# Side-chain swaps in an antibody Fv against a gammaproteobacterial pyrophosphatase

The target was a pyrophosphatase from Gammaproteobacteria, possibly a single domain of it.

Target sequence: MNTNEFIEAIKIVVRDAAIEDSISLLESPPGRNPSKTTLDLTTFYNRQANDDKEMINKIIESAVDEAIFGLLCVLDGVRAIENEDDKGTLDLYFTKSKSVHLNKDRNLHDIYN

Starting Fv, numbered sequentially along each chain: VH: EVQLQQSGPELVKPGASVKMSCKASGYTFTSRIMHWVKQKPGQGLEWIGYINPDSGNTKYNEKFKGKATLTSDKSSSTAYMELSSLTSEDSAVYYCARGVYFSYWGQGTLVTVSA VL: DIVMTQSPATLSVTPGDRVSLSCRASQSVGGDLHWYRQKSHESPRLLIKYVNRLHSGIPSRFSGSGSGSDFTLSINSVEPEDVGVYYCQNSVDLLATFGSGTKLEIK

Backbone model:
Amino acid sequence: MNTNEFIEAIKIVVRDAAIEDSISLLESPPGRNPSKTTLDLTTFYNRQANDDKEMINKIIESAVDEAIFGLLCVLDGVRAIENEDDKGTLDLYFTKSKSVHLNKDRNLHDIYN
Amino acid sequence: EVQLQQSGPELVKPGASVKMSCKASGYTFTSRIMHWVKQKPGQGLEWIGYINPDSGNTKYNEKFKGKATLTSDKSSSTAYMELSSLTSEDSAVYYCARGVYFSYWGQGTLVTVSA
Amino acid sequence: DIVMTQSPATLSVTPGDRVSLSCRASQSVGGDLHWYRQKSHESPRLLIKYVNRLHSGIPSRFSGSGSGSDFTLSINSVEPEDVGVYYCQNSVDLLATFGSGTKLEIK
């Protein structure tokens, strides 16, 4: 798996799934006894007109994208998670019969965007 | 509300090609991948492949490589599938479907290949 | 490639019966297993996602269970509207593979 294949997988497995699962939760929460917060959000969502639901769904998409982009920026070393001059590095490998250094070029966030 | 509106039925001759469409509405077209599924009369569902409308990247079931070509048009929010070198084995209903799990399906496009 | 095998191929029942439909994967799919019903002349409809999560608007008489490679869709009291073909589908490997289908008929 190379870097481009990895980002495409993330978009499907992480991004699209998070968006669909979030919307599905708003439409109908799983389980017997959802939390008060979950029920309040579900009630709010389901009383909205279709155009307004579409706008809420776009907000969800934007929030998911911003979170994933931020994580990829951290992995690429362009967003700091330390407040020290001598910072550690983050290296991401996909290992099977061979090992691929996925963030070698520090461009995960660029490929995602 | 999410809708996937597919193009109408096609009657085509063996050896020809056909291109069908799936017009999406009710969501941001480029934000989700689009799958295509084949169903021969009286038979089960067979996954063809997907397209990511944002990047244009595609993935195909090996069985359909060389048979199906998936494209999309961002400006019209429309996904397309072209089937080439048609034979009677290509006579089927073809669906578009969206998502990681297919919560939204088009109504299907009937393709009939007849001499 | 993962092969999804469903059994029985056809099931004839009386309204009110409790039924179970089987789906077996050739290798583990974890929890990436979904169920659909297709009525005659209609598009498939999602019933259950991730093995046991009921999709929005689906009646509570439907349930799912299983893990790994063996999965079951249950209907605790079949209604006439449940006639159709039921498909399982895995989404592991970023691919979509459907099972062979189980046709549910009313006697």

All structures and outcomes described here were computed, and none was measured in a laboratory.

## Heavy-chain Tyr104→Gln

The first design, heavy-chain Tyr104→Gln in CDR-H3, came out behind the starting Fv in the prediction. Tyrosine had only grazed target Glu27, and glutamine found no stable partner. Contacts were both gained and lost elsewhere, leaving the cause unclear.

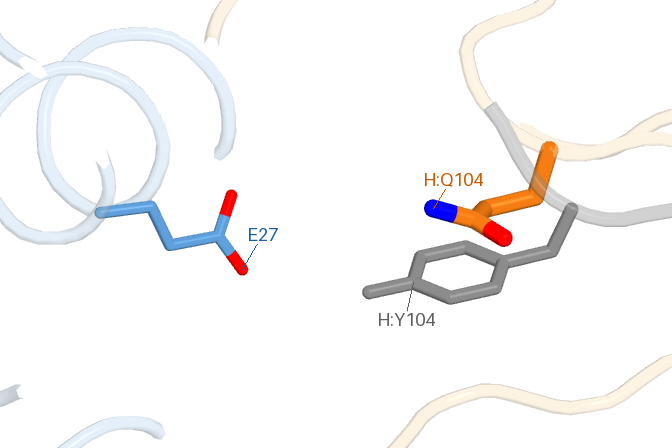
Heavy-chain Tyr104→Gln near target Glu27, with the old side chain gray, the new one orange and target residues blue. These views use one predicted model apiece and draw its polar contacts as dashes; the description keeps to bonds found in a majority of the models.

## Heavy-chain Ser31→Trp

Swapping heavy-chain Ser31→Trp in CDR-H1 was predicted to diminish binding. Serine had hydrogen-bonded to target Glu61 and, through its backbone, to Arg15. Tryptophan lay against both and Asp65 without those bonds, probably a poor exchange on so charged a surface.

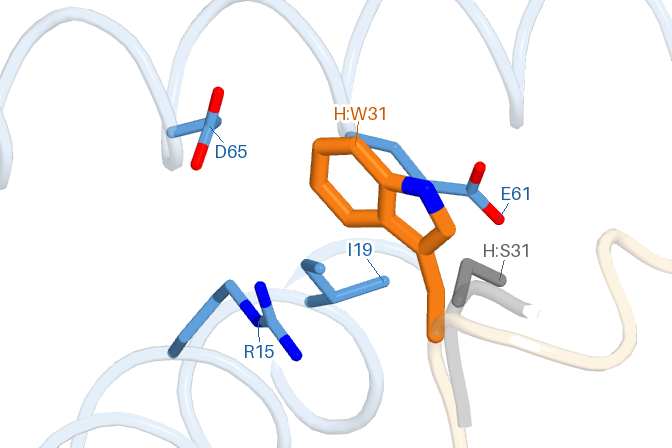
Heavy-chain Ser31→Trp with target Arg15, Glu61 and Asp65.

## Heavy-chain Arg32→Val

Heavy-chain Arg32→Val ranked far lower, and the Fv could not be placed reliably. Although close to the like charge of target Arg15, the arginine had rested on Ile19 and formed a salt bridge with Glu61. Valine presumably lacked the reach and charge to replace it.

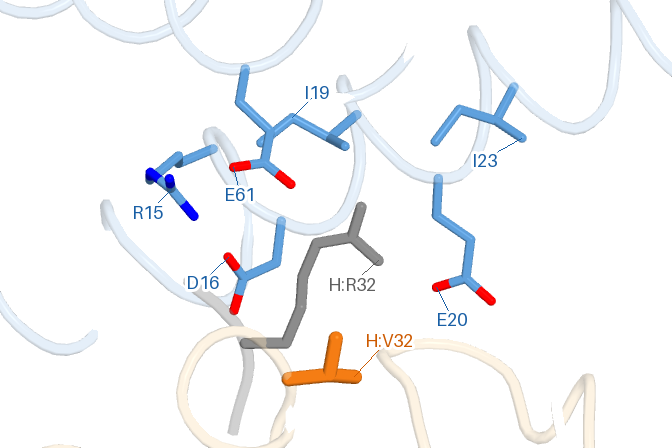
Heavy-chain Arg32→Val with target Arg15, Ile19 and Glu61.

## Heavy-chain Tyr27→Lys

The CDR-H1 swap heavy-chain Tyr27→Lys was expected to reduce affinity. Tyrosine had merely brushed target Glu54, and the new complex was too uncertain to interpret. An aromatic ring here often supports the loop itself, a role lysine may have filled poorly.

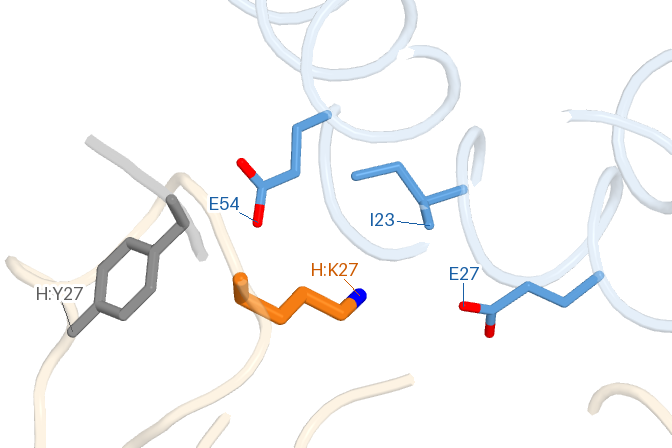
Heavy-chain Tyr27→Lys near target Glu27 and Glu54.

## Heavy-chain Ser55→Leu

With heavy-chain Ser55→Leu in CDR-H2, the design ranked lower and its placement was doubtful. Serine had sat at the edge of target Glu8, whose carboxylate would probably favor a hydroxyl over a hydrocarbon. The starting Fv remained the running best.

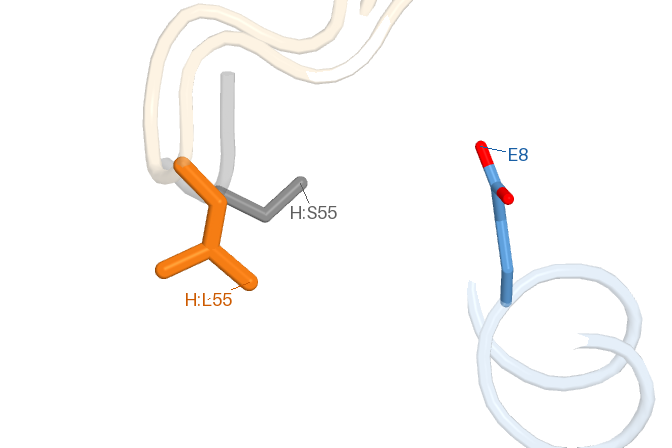
Heavy-chain Ser55→Leu beside target Glu8.

## Heavy-chain Tyr104→Arg with light-chain His55→Tyr and Ser56→Ala

Heavy-chain Tyr104→Arg, combined with light-chain His55→Tyr and Ser56→Ala in CDR-L2, came out ahead in the prediction and became the running best. Arg104 turned a marginal contact with target Glu27 into a salt bridge. Tyr55 settled against target Ser24, where histidine had made no lasting contact, while Ala56, like the serine before it, only skimmed the surface. Charge pairing and added packing were both plausible causes, but no swap was tested alone.

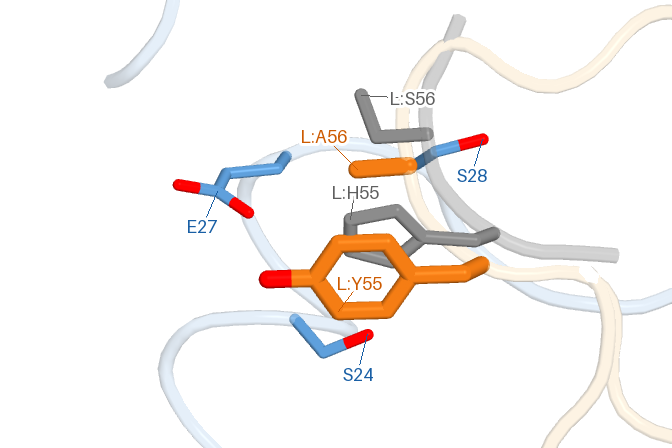
Light-chain Ser56→Ala and His55→Tyr with target Ser24, Glu27 and Ser28.

## Heavy-chain Gly26→Ser, Gly99→Asn and Ser103→Pro

Together, heavy-chain Gly26→Ser, Gly99→Asn and Ser103→Pro ranked far below the running best, with no dependable model of the complex. The glycines had lightly touched target Glu54 and Asp16, respectively, whereas Ser103 had hydrogen-bonded to Glu20. Proline could not donate that bond, and all three swaps may have restricted the loop backbones.

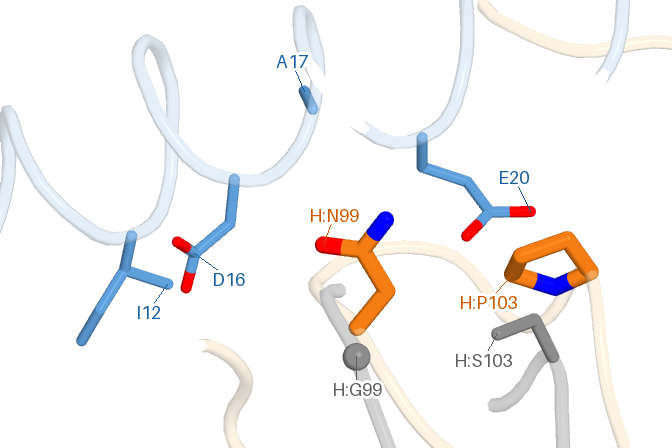
Heavy-chain Gly99→Asn and Ser103→Pro near target Asp16 and Glu20.

## Heavy-chain Tyr50→Leu, Arg98→Asp and Arg104→Gln

The design carrying heavy-chain Tyr50→Leu, Arg98→Asp and Arg104→Gln was predicted to diminish binding sharply, and its docking was unresolved. Tyr50 had leaned on target Ile12, while Arg98 and Arg104 had paired with Glu20 and Glu27. Removing positive charge and adding a carboxylate opposite this acidic stretch probably hurt, although the individual costs were unknown.

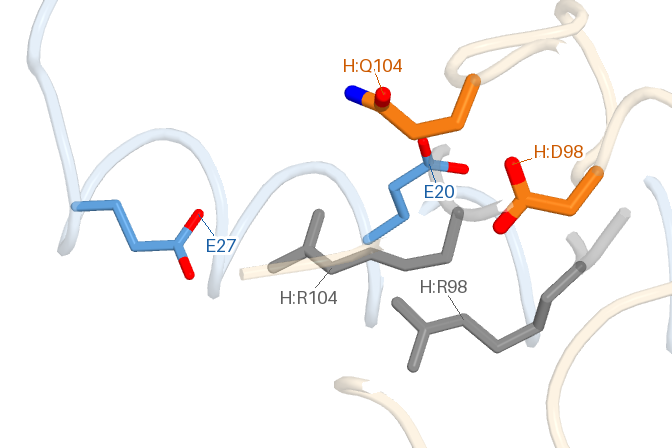
Heavy-chain Arg98→Asp and Arg104→Gln with target Glu20 and Glu27.

## Heavy-chain Asp54→Thr

Heavy-chain Asp54→Thr in CDR-H2 came out far behind in the prediction, without a credible bound arrangement. Aspartate had formed salt bridges with target Lys11 and Arg15, a basic patch on a largely acidic face. Neutral threonine could not reproduce them.

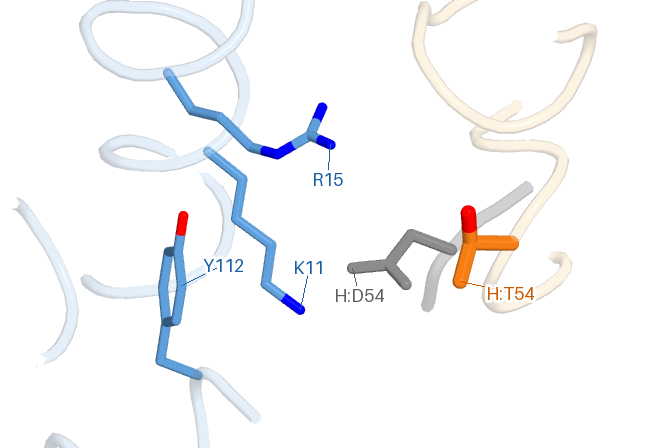
Heavy-chain Asp54→Thr with target Lys11 and Arg15.

## Heavy-chain Asp54→Asn

The more conservative heavy-chain Asp54→Asn was expected to reduce affinity greatly as well. Asparagine held no steady contact with the target, and heavy-chain Thr28 and Ile33 lost their hydrogen bonds to target Glu61 and Asp16. Because asparagine nearly matches aspartate in shape, the missing charge was the likely cause.

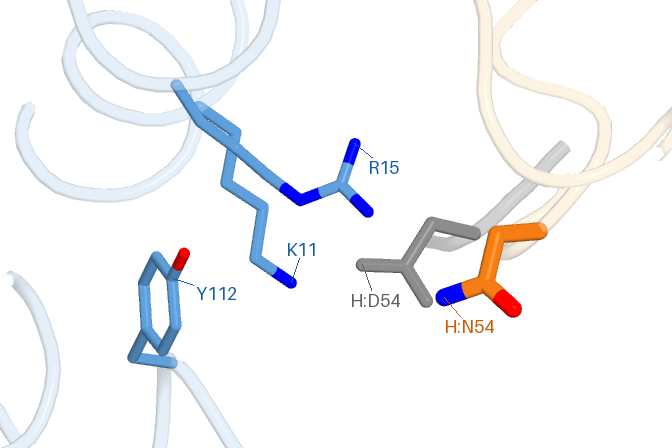
Heavy-chain Asp54→Asn with target Lys11 and Arg15.

## Heavy-chain Asp54→Ser, Tyr101→Gly and Arg104→Tyr

Combining heavy-chain Asp54→Ser, Tyr101→Gly and Arg104→Tyr ranked far lower and left the binding mode uncertain. The swaps removed the charges facing target Lys11, Arg15 and Glu27, along with a tyrosine that had covered Glu20 and hydrogen-bonded to Asp21. Given the preceding designs, neutralizing position 54 might alone have sufficed.

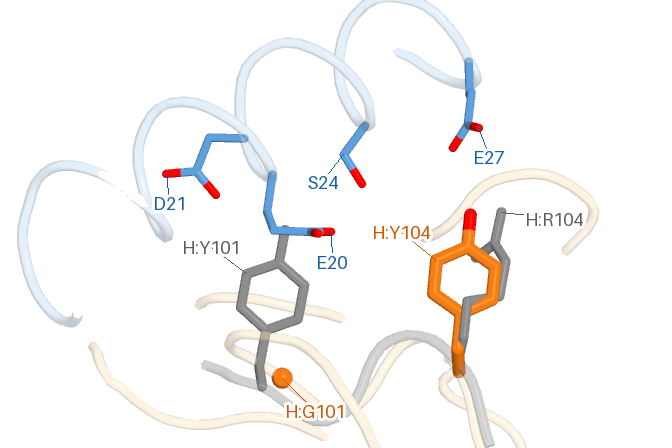
Heavy-chain Tyr101→Gly and Arg104→Tyr with target Glu20, Asp21 and Glu27.

## Heavy-chain Gly99→Asn

On its own, heavy-chain Gly99→Asn came out behind in the prediction, though less severely than in combination. Glycine had scarcely met target Asp16, and asparagine pressed against Glu20. Meanwhile heavy-chain Asp54 lost its salt bridge to target Lys11 and Ser55 its hydrogen bond to Glu8, suggesting that the added side chain shifted the Fv.

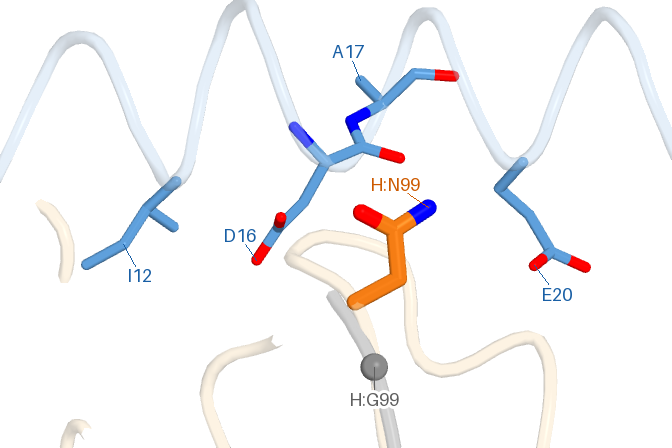
Heavy-chain Gly99→Asn near target Asp16 and Glu20.

## Heavy-chain Val100→Tyr

Heavy-chain Val100→Tyr in CDR-H3 was predicted to boost binding and joined the running best. Valine had contacted target Ile12, Asp16 and Ala17. Tyrosine kept the backbone hydrogen bond to Asp16 but lay across Ile12 and Val13, so its ring probably covered this hydrophobic part of the helix more effectively.

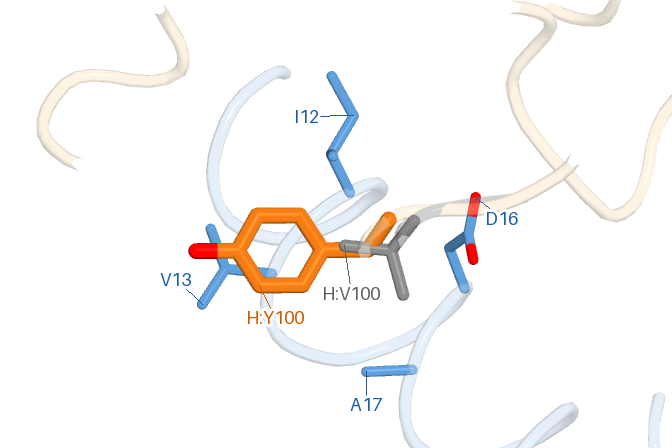
Heavy-chain Val100→Tyr with target Ile12, Val13, Asp16 and Ala17.

## Heavy-chain Arg32→Gly, Ile33→Phe and Tyr101→Ala

The heavy-chain swaps Arg32→Gly, Ile33→Phe and Tyr101→Ala ranked far below the new running best. Gly32 gave up arginine's packing and its salt bridge, by then with target Glu20, and Ala101 lost tyrosine's hold on Glu20 and Asp21. Phe33 spread from target Ile12 to Glu8 and Lys11 but lost the backbone bond to Asp16. The broader packing apparently could not offset these losses.

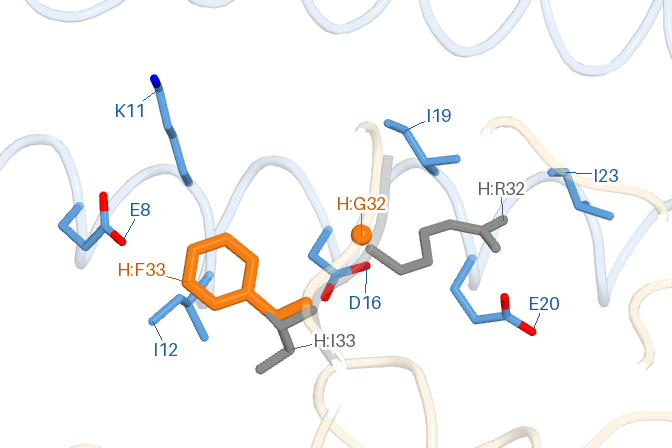
Heavy-chain Ile33→Phe and Arg32→Gly with target Ile12, Asp16 and Glu20.

## Heavy-chain Thr28→Pro, Ile33→Val and Tyr100→Phe

Heavy-chain Thr28→Pro, Ile33→Val and Tyr100→Phe were together expected to reduce affinity substantially. Pro28 still touched target Glu61 without threonine's hydrogen bond, Val33 stayed on Ile12 without the backbone bond to Asp16, and Phe100 kept tyrosine's contacts. Heavy-chain Ser55 and Asn57 also lost their bonds to target Glu8. The weakened hydrogen bonding may have mattered, but no single swap could be blamed.

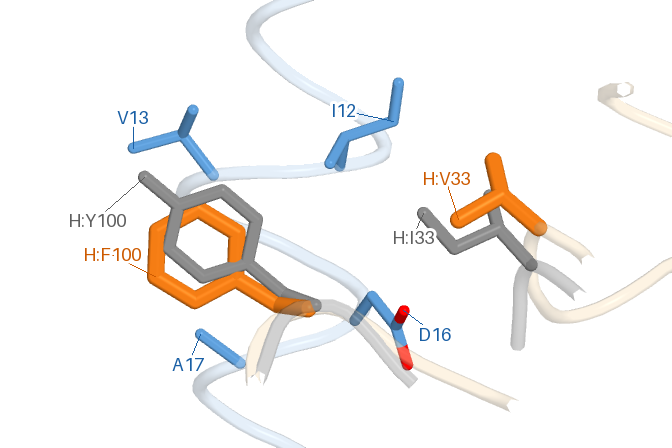
Heavy-chain Tyr100→Phe and Ile33→Val with target Ile12, Val13 and Asp16.

## Heavy-chain Ser31→Lys, Asn52→Tyr and Asp54→Glu

The design with heavy-chain Ser31→Lys, Asn52→Tyr and Asp54→Glu ranked higher and became the running best. Lys31 gave up serine's contact with target Glu61 and backbone bond to Arg15 but formed a salt bridge with Asp65, despite lying against the positive Arg15. Tyr52 replaced a hydrogen bond to target Glu8 with one to Arg15, and nestled against Glu8, Lys11 and Ile12. Heavy-chain Glu54 paired with target Lys11 and Arg15, whereas aspartate had by then reached only Lys11. Longer side chains seemed to suit this region, although their contributions were not separated.

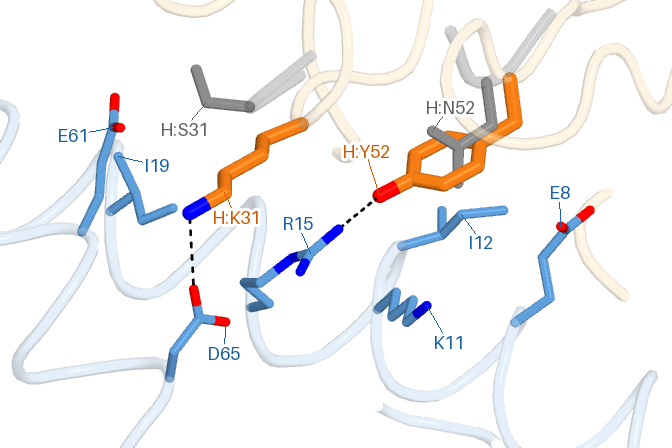
Heavy-chain Ser31→Lys and Asn52→Tyr with target Glu8, Lys11, Ile12, Arg15 and Asp65.

## Heavy-chain Tyr101→Met

Heavy-chain Tyr101→Met left predicted binding essentially unchanged and was not carried forward. Methionine preserved the packing against target Ala17 and Glu20 but lost the hydrogen bonds to Asp21 and the Ala17 backbone. This suggested that bulk mattered more here than the hydroxyl.

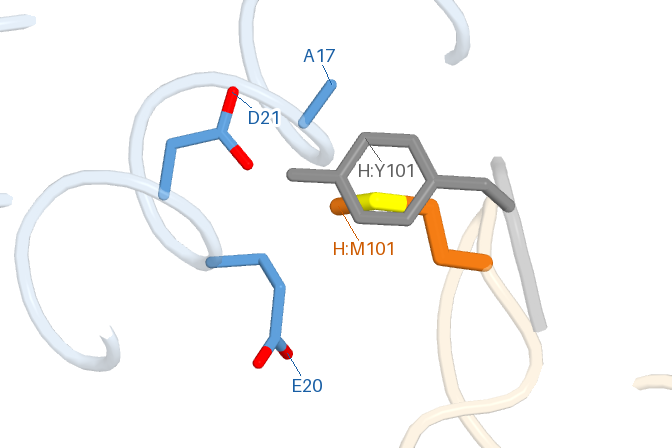
Heavy-chain Tyr101→Met with target Ala17, Glu20 and Asp21.

## Heavy-chain Gly99→Asp and Tyr101→Asn with light-chain Asp93→Glu

Heavy-chain Gly99→Asp and Tyr101→Asn, with light-chain Asp93→Glu in CDR-L3, came out behind in the prediction. Asp99 put a negative charge against target Glu20, and Asn101 retained none of tyrosine's contacts. Light-chain Glu93 gained a salt bridge to target Lys96 where aspartate had had no partner, but repulsion and lost packing probably outweighed it.

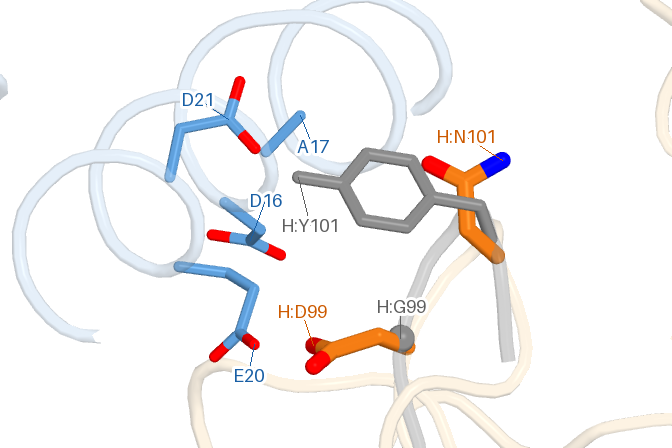
Heavy-chain Tyr101→Asn and Gly99→Asp with target Ala17, Glu20 and Asp21.

## The best design and the target's preferences

The best design overall carried heavy-chain Ser31→Lys, Asn52→Tyr, Asp54→Glu, Val100→Tyr and Tyr104→Arg, with light-chain His55→Tyr and Ser56→Ala. It ranked far higher than the starting Fv, and its interface was predicted with confidence.

Final sequence: VH: EVQLQQSGPELVKPGASVKMSCKASGYTFTKRIMHWVKQKPGQGLEWIGYIYPESGNTKYNEKFKGKATLTSDKSSSTAYMELSSLTSEDSAVYYCARGYYFSRWGQGTLVTVSA VL: DIVMTQSPATLSVTPGDRVSLSCRASQSVGGDLHWYRQKSHESPRLLIKYVNRLYAGIPSRFSGSGSGSDFTLSINSVEPEDVGVYYCQNSVDLLATFGSGTKLEIK

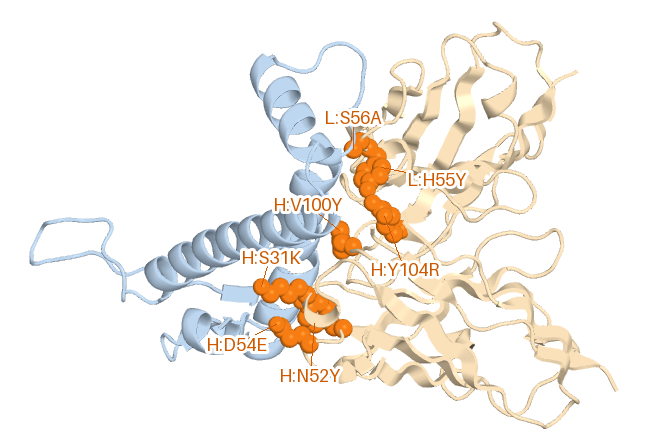
The whole final complex, with the target pale blue, the Fv pale orange and side chains that differ from the start as orange spheres.

The predictions favored matching the charges along the target helix from Glu8 to Glu27. Single swaps pointed most clearly to an acid at heavy-chain 54, facing target Lys11 and Arg15, and to heavy-chain Arg32, which ended up paired with Asp16 and Glu20. Positive residues at heavy-chain 31, 98 and 104 met target Asp65, Glu20 and Glu27, though their support came only from combined swaps.

The favored packing placed an aromatic ring at heavy-chain 100 over target Ile12 and Val13, with heavy-chain Ile33, Tyr50 and Tyr52 also around Ile12. Heavy-chain 101 accepted tyrosine or methionine against target Ala17 and Glu20, and light-chain Tyr55 extended the interface to Ser24.

The predictions disfavored neutralizing heavy-chain 54, stripping arginines from opposite the acidic surface, and replacing heavy-chain Tyr27 or Gly99 with the residues tried. Bulky hydrophobic groups at heavy-chain 31 and 55 also fared poorly, as did every combination with a small residue at 101.